# A minibinder along a strand of LptE

A lysine sits midway along an exposed strand of LptE, the LPS-assembly lipoprotein from Betaproteobacteria, offering a binder both backbone hydrogen bonds and a long side chain to lean against. All structures described here, and all gains or losses in binding, were computed rather than measured.

Target sequence: MQRRAFLVFSASSASLALASLGGCGFALRKAPNFAFTTLYSGLAESSPLGVELRRSLESTGKVKVISDARRINDAQVVLDVLQDQREKVVLSLNSSGQVREFQLRLRFVFRLRTLAGKELIPATEIALQRDISFNESAVLAKEAEESLLYRDMQSDVVQQIMRRLAAVKEL

Starting minibinder: QDYDDDDGNDFLRVPYQKEDGKIDYISMRLEDGRLSMKEIMRAMRKGKKELSKEDYKNFLRILLQQ

This is the structural model for those sequences.
């Protein structure tokens, strides 16, 4: 009669399966931690960069973003925007004098401080660029491509800001 | 914020070479990806003053692409 040995084997297999399910996948999906729970954003409430940063911070469930300057005193930290500039620079022309290449540039400079003025992140520049070439037959698609490249740079800026904010360990 | 007066603005910049060999720019402020009439007129006046005849012709073509 070997029913007891069969039951012991089955219980051991179930324990291993439970341990496997609980361990690896959950840890890889953890949101970043922050030393603060409230942040004043110096980005305008209507700014696409400001909207994306707010959404990224609030989606962690750990940080509330304040954009109303009248409520700045409710924040633990203040994100100061020192520069937020987009440039479209002509790089080359064709023989007809039409633009052949632009360089799209985004330059963002920010600082993080406590409400009392303690500097948590010094003035930090994020400078990104993308080249865009014109094809005479693709003039109508040009505006959409520029928008896509600016959106890609904007998302890169948000991710760089998120990493720097998460690197602050204490107030 | 006091970092830079250009903060929060989008620009179109057209490079040109000055007589001393240095690169300078005709810079135009963009609003929603477009140039205002006021900016166009200001940039054309600066371009006529600063650019050679051939460079000014090319500058006008660049403005028409926008």
């Amino acid at each position: 009669m070997q029913r007891r040995a069969f039951l012991v084997f089955s219980a051991s297999s179930a324990s291993l399966a439970l341990a496997s399910l609980g361990g690896c996948g959950f840890a890889l999906r953890k949101a970043p931690n922050f030393a603060f729970t409230t942040l004043y954003s110096g980005l305008a409430e209507s700014s696409p960069l400001g909207v994306e940063l707010r959404r990224s911070l609030e989606s962690t469930g750990k940080v509330k973003v304040i954009s109303d300057a009248r409520r700045i005193n409710d924040a633990q930290v203040v994100l100061d925007v020192l520069q937020d500039q987009r440039e479209k620079v002509v790089l080359s022309l064709n023989s007809s004098g039409q633009v052949r290449e632009f360089q799209l540039r985004l330059r963002f400079v920010f600082r993080l401080r406590t409400l009392a003025g303690k500097e948590l992140i010094p003035a930090t520049e994020i400078a990104l660029q993308r080249d865009i070439s014109f094809n005479e037959s693709a003039v109508l698609a040009k505006e959409a491509e520029e928008s896509l490249l600016y959106r890609d740079m904007q998302s890169d800026v948000v991710q760089q800001i998120m990493r720097r904010l998460a690197a602050v360990k204490e107030l | 914020q006091d970092y830079d007066d250009d903060d929060g603005n989008d620009f179109l910049r057209v490079p040109y070479q000055k007589e001393d060999g240095k690169i300078d720019y005709i810079s135009m402020r963009l609003e929603d990806g477009r140039l205002s009439m006021k900016e166009i007129m200001r940039a054309m006046r600066k371009g006529k003053k600063e650019l050679s005849k051939e460079d000014y012709k090319n500058f006008l073509r660049i403005l028409l692409q926008q």

That lysine is Lys88. The binder's first strand paired with it and with target Arg86 and Val90. An acidic binder loop lay toward target Leu82 and Gln85, while the second helix met target Leu93 and the Ser96 to Val99 loop. Each round changed the template, meaning the best binder so far.

## The helix and the paired strand

Round 1 combined N58W, R61H and I62V in the second helix, and predicted affinity decreased. Binder Asn58 and Ile62 had rested on target Leu93, Ile62 also on Val99, and Arg61 had hydrogen-bonded to the target's Ser96 backbone. The variant could not be placed reliably, and no single change could be blamed.

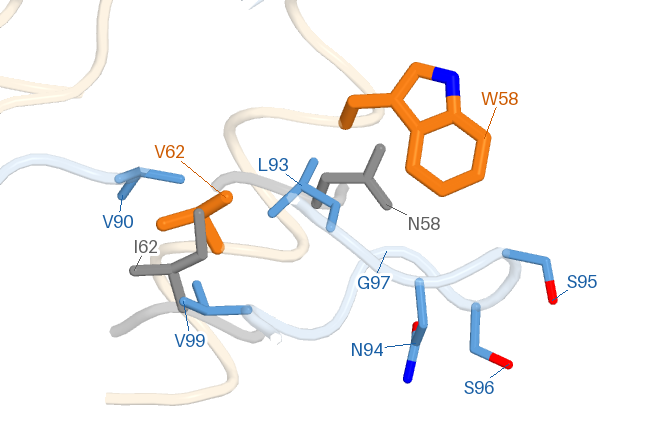
I62V and N58W near target Leu93 and Val99, with old side chains gray, new ones orange and target residues blue. Only one of the repeated predictions is pictured each time, with dashes for its possible hydrogen bonds; the text goes by what most predictions agree on, which may be fewer bonds.

Round 2, R13K in the first strand, was predicted to be beneficial and gave a new template. Like arginine, lysine formed a salt bridge with target Glu87, lay against Val89 and paired through its backbone with Lys88 and Val90. These unchanged contacts did not explain the gain.

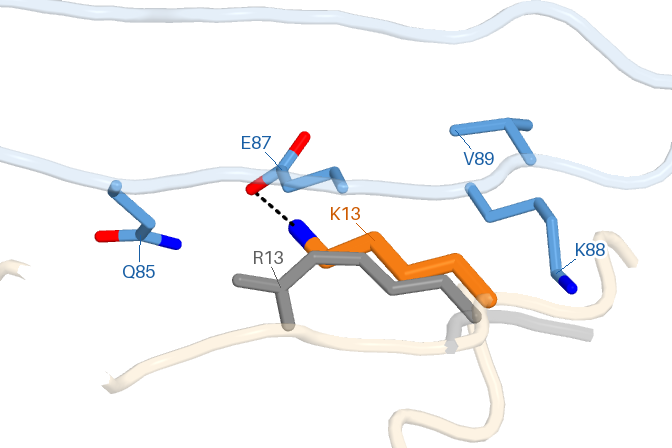
R13K beside target Glu87, Lys88 and Val89.

In round 3, Y3W was computed to be neutral and was not kept. Tyr3, in the binder's opening loop, had only grazed target Leu82. The larger ring covered Leu82, Gln83 and Val109, so wider contact did not by itself improve the design.

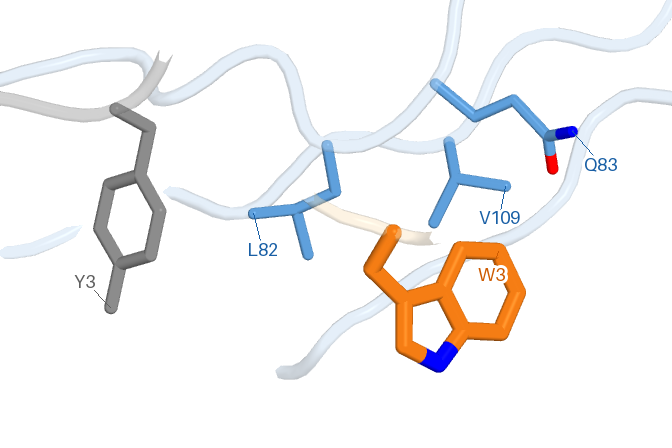
Y3W near target Leu82, Gln83 and Val109, with the old binder overlaid on the new pose.

Round 4 made K13M, and the predicted effect was strongly negative. No dependable binding arrangement emerged. Methionine is long but uncharged, suggesting that the positive charge shared by lysine and arginine mattered opposite target Glu87.

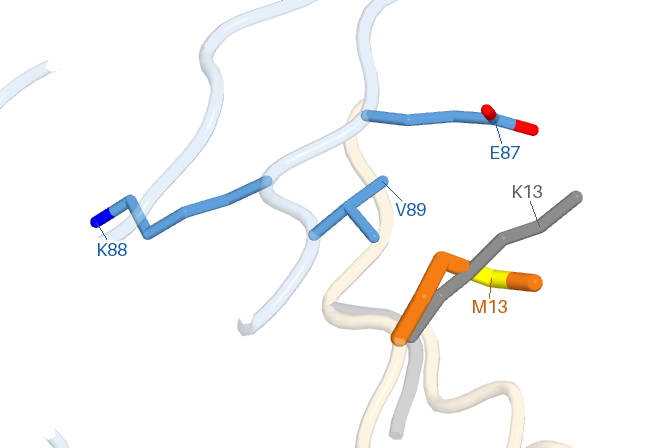
K13M beside target Glu87, Lys88 and Val89.

Round 5 joined Y3M, P15K and N58F, a set computed to be highly unfavorable. In the template, these positions had respectively brushed target Leu82 and rested on Val90 and Leu93. The variant's placement was too uncertain to show which change did the harm.

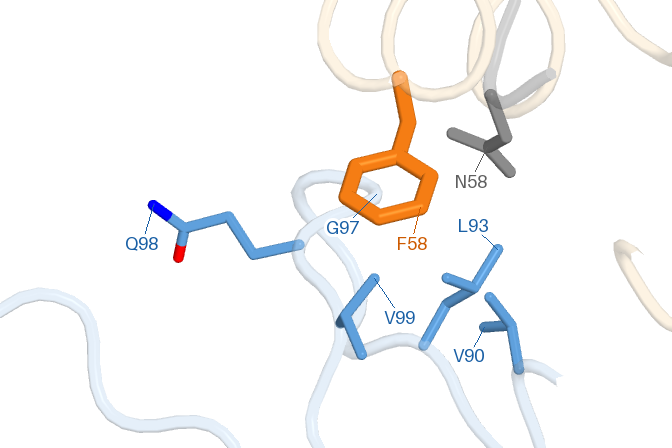
N58F near target Val90, Leu93 and Val99.

## The acidic loop and the helix

With D10W in round 6, predicted affinity increased greatly, and the variant became the template. Binder Asp10, just before the first strand, had contacted only target Arg86. Tryptophan reached Arg86, Glu87, Leu104, Arg105, Tyr150 and Met153, probably burying nonpolar surface between the target's sheet and helix. The binder shifted, gaining a hydrogen bond from its Gln66 to target Lys88 and losing backbone pairing between its Asn9 and target Arg86.

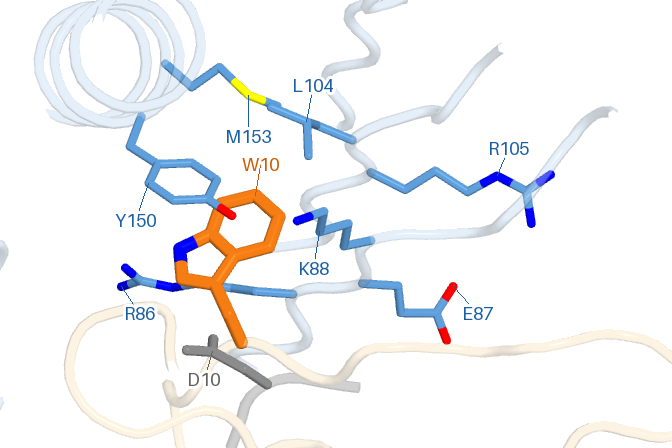
D10W among target Arg86, Leu104, Tyr150 and Met153.

Round 7 introduced G8N, N9E and R61Y, together predicted to be very deleterious. Binder Gly8 had made backbone hydrogen bonds to target Asp84 and Arg86, and asparagine made neither. Position 9 still only skimmed Arg86, Tyr61 scarcely reached target Gly97, and Trp10 lost target Arg105 and Met153. Glycine's flexibility may have suited this loop, but G8N was not tested alone.

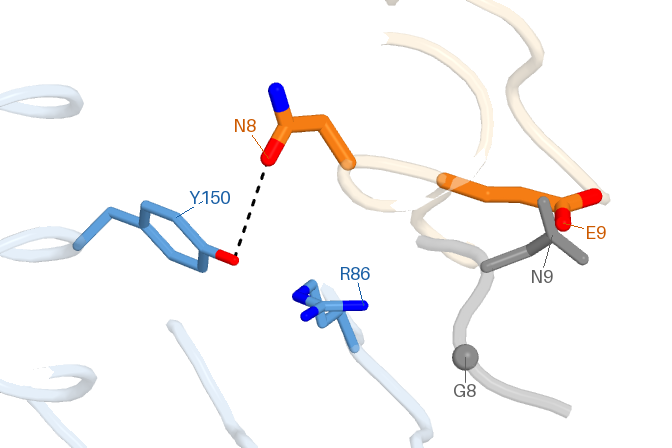
G8N and N9E near target Arg86 and Tyr150, with the old binder overlaid on the new pose.

N58Y, in round 8, was computed to be unfavorable. Tyrosine kept the helix's contact with target Leu93 and added Gly97, while binder Arg61 traded Gly97 for a hydrogen bond to the Ser96 backbone. A ring may have been too bulky here, consistent with the earlier sets containing tryptophan or phenylalanine.

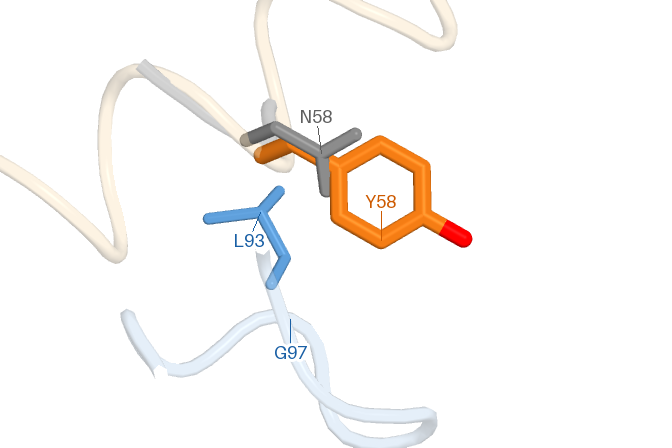
N58Y beside target Leu93 and Gly97.

Round 9 tested R61Y alone, and predicted affinity decreased. Both side chains lay against target Gly97, so the contacts offered no clear reason.

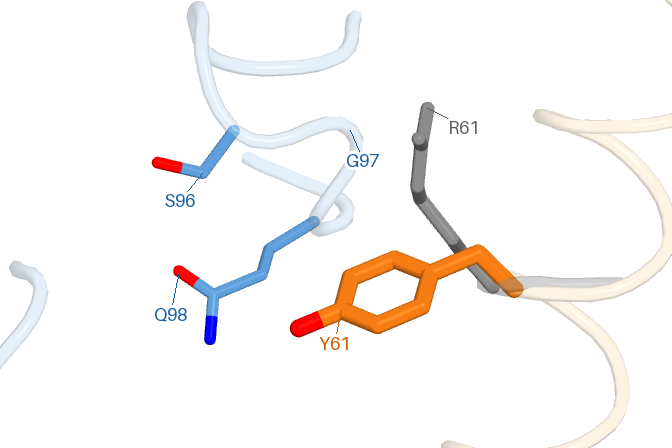
R61Y near target Ser96, Gly97 and Gln98.

## The strands and the binder's tail

Round 10 brought F11Y, Q65A and Q66H, and the predicted effect was positive, so all three entered the template. Binder Tyr11 preserved backbone pairing with target Arg86 and Lys88, while Ala65 gave up glutamine's contacts with target Gln98 and Val99. His66 retained the hydrogen bond to target Lys88 and also nestled against Lys88 and Phe102. That packing may have helped, although the credit belonged to the set.

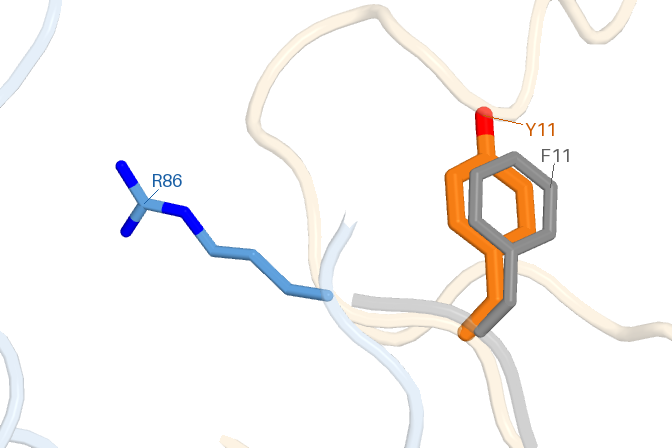
F11Y beside target Arg86.

In round 11, P15I was predicted to be deleterious. Proline, in the first strand, had lightly touched target Val90, whereas isoleucine leaned on Val89. The contacts did not explain the loss, though proline's constrained backbone may have helped shape the binder.

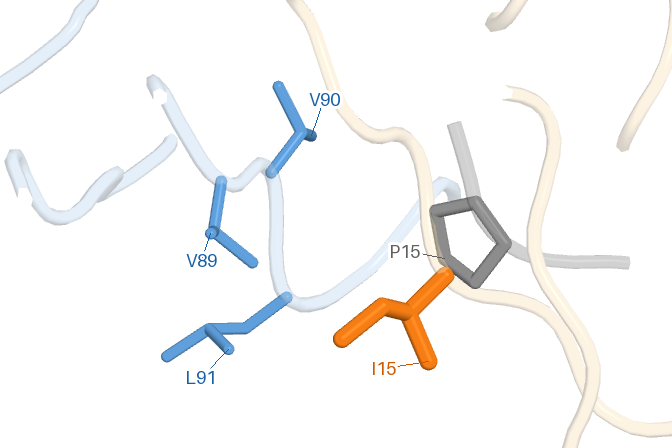
P15I near target Val89, Val90 and Leu91.

Round 12 made the loop changes D5E, N9D and L30R, and predicted affinity decreased sharply. Binder Leu30 had lain against target Lys88, and arginine put a like charge there. Asp9 gained a salt bridge to Lys88 but approached the negative target Glu146, while position 5 lost its faint contacts. The binder moved, breaking hydrogen bonds from its Asp6 and Gly8 to target Asp84. Both repulsion and the loosened loop plausibly contributed.

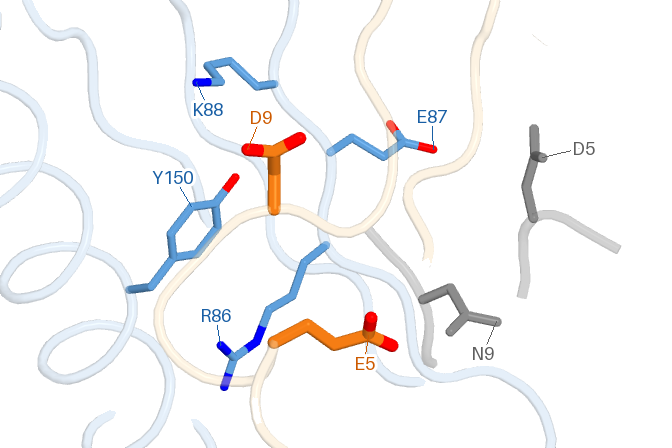
N9D and D5E with target Arg86, Lys88 and Tyr150, the old binder overlaid on the new pose.

L12Q, Y25Q and R61K, in round 13, were computed to be strongly unfavorable. Binder Leu12 had touched target Lys88 and Phe102, and the polar glutamine kept only Lys88. Position 25, in the second strand, stayed marginal to target Val89. Lys61 made no lasting contact, and the helix lost its packing against target Val90, Leu93 and Val99. Reduced nonpolar contact was a likely cause, though no change was isolated.

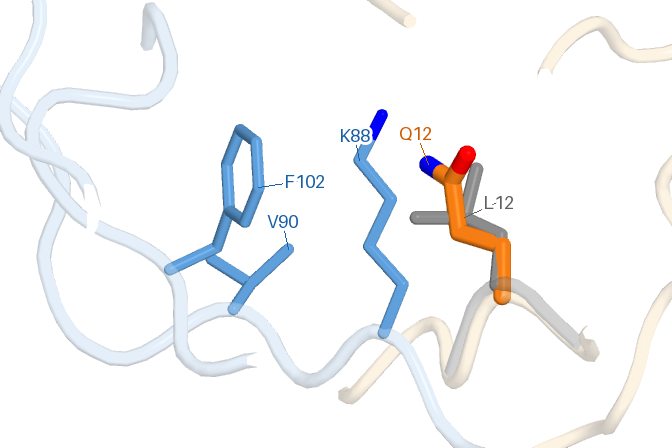
L12Q near target Lys88, Val90 and Phe102.

## The loop leading into the first strand

Round 14, D7G, was predicted to be neutral, and the template stayed. Binder Asp7 had paired with the backbone of target Asp84. With glycine, that bond disappeared, as did those from binder Asp6 and Gly8 to Asp84. Losing these bonds therefore seemed insufficient to explain rounds 7 and 12.

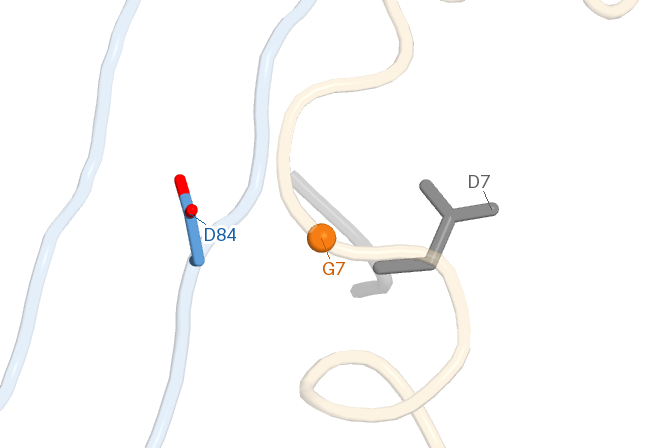
D7G beside target Asp84.

For W10A in round 15, the predicted effect was large and negative. Alanine only brushed target Arg86, giving up the patch around Leu104, Tyr150 and Met153, and the binder shifted. Together with round 6, this suggested that the broad ring served as an anchor.

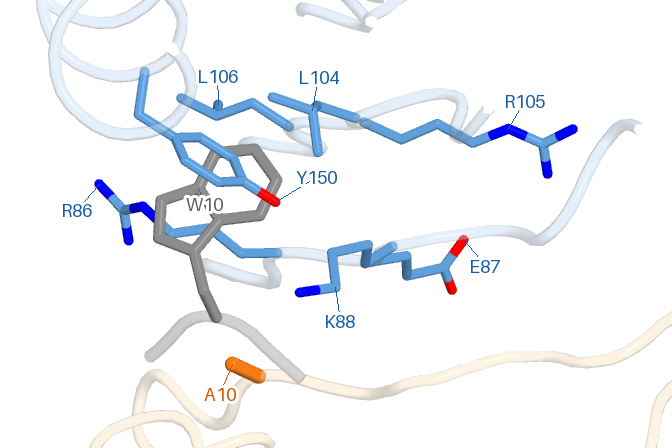
W10A among target Arg86, Leu104 and Tyr150.

Round 16 tried N9D alone, which left predicted affinity about the same and was not adopted. Both residues just grazed target Arg86, and the salt bridge of round 12 did not appear. That earlier loss thus probably involved D5E, L30R or the combination.

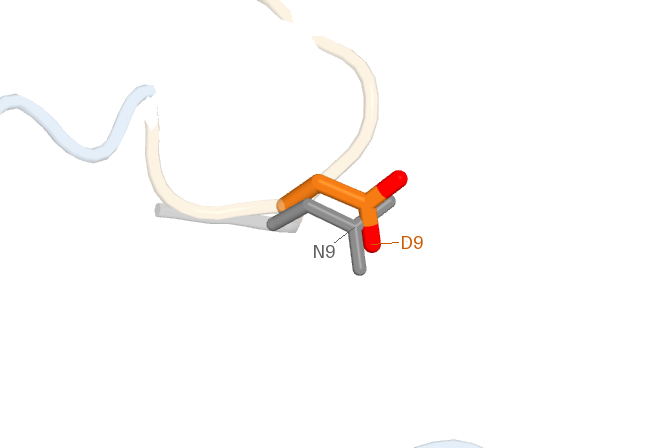
N9D, with no target residue close enough to be drawn.

In round 17, D6Y was computed to be neutral and was set aside. Both residues contacted target Gln83, but tyrosine added packing against Leu82 and hydrogen-bonded to its backbone instead of Asp84's, apparently an even exchange.

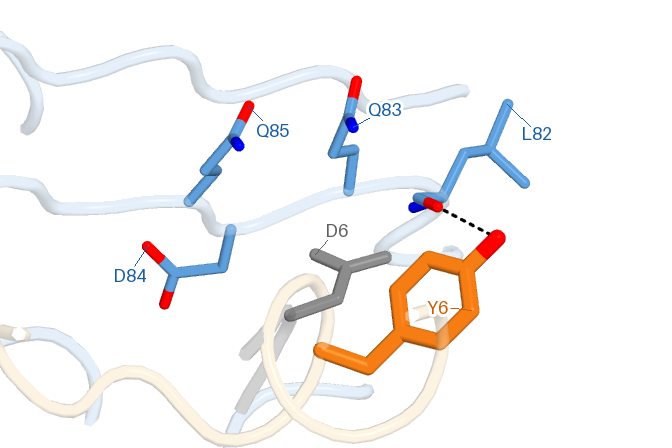
D6Y near target Leu82, Gln83 and Asp84.

## The whole interface

The best design came from round 10 and carried D10W, F11Y, R13K, Q65A and Q66H. Its predicted binding was far better than that of the starting design, and its interface was modelled with confidence.

Final sequence: QDYDDDDGNWYLKVPYQKEDGKIDYISMRLEDGRLSMKEIMRAMRKGKKELSKEDYKNFLRILLAH

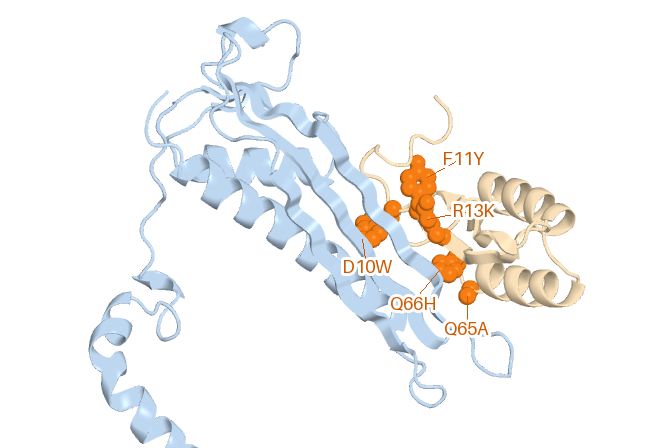
The final complex, with the target pale blue, the binder pale orange and side chains that differ from the start as orange spheres.

The predictions favored a binder strand paired through positions 11 and 13 with target Arg86, Lys88 and Val90. The clearest side-chain preferences were tryptophan at 10, covering the target's Leu104, Tyr150 and Met153 patch, and a positive residue at 13, preferably lysine, facing target Glu87. With support only from combined changes, they also favored binder Leu12 and His66 against target Lys88 and Phe102, Leu30 against Lys88, Ile62 against target Val90 and Val99, and glycine at 8.

Binder positions 3, 6, 7 and 9 tolerated the single changes tried. The predictions argued against shrinking position 10, removing the charge at 13, replacing Pro15, putting aromatic rings at 58 or 61 and, less certainly, placing a positive charge beside target Lys88.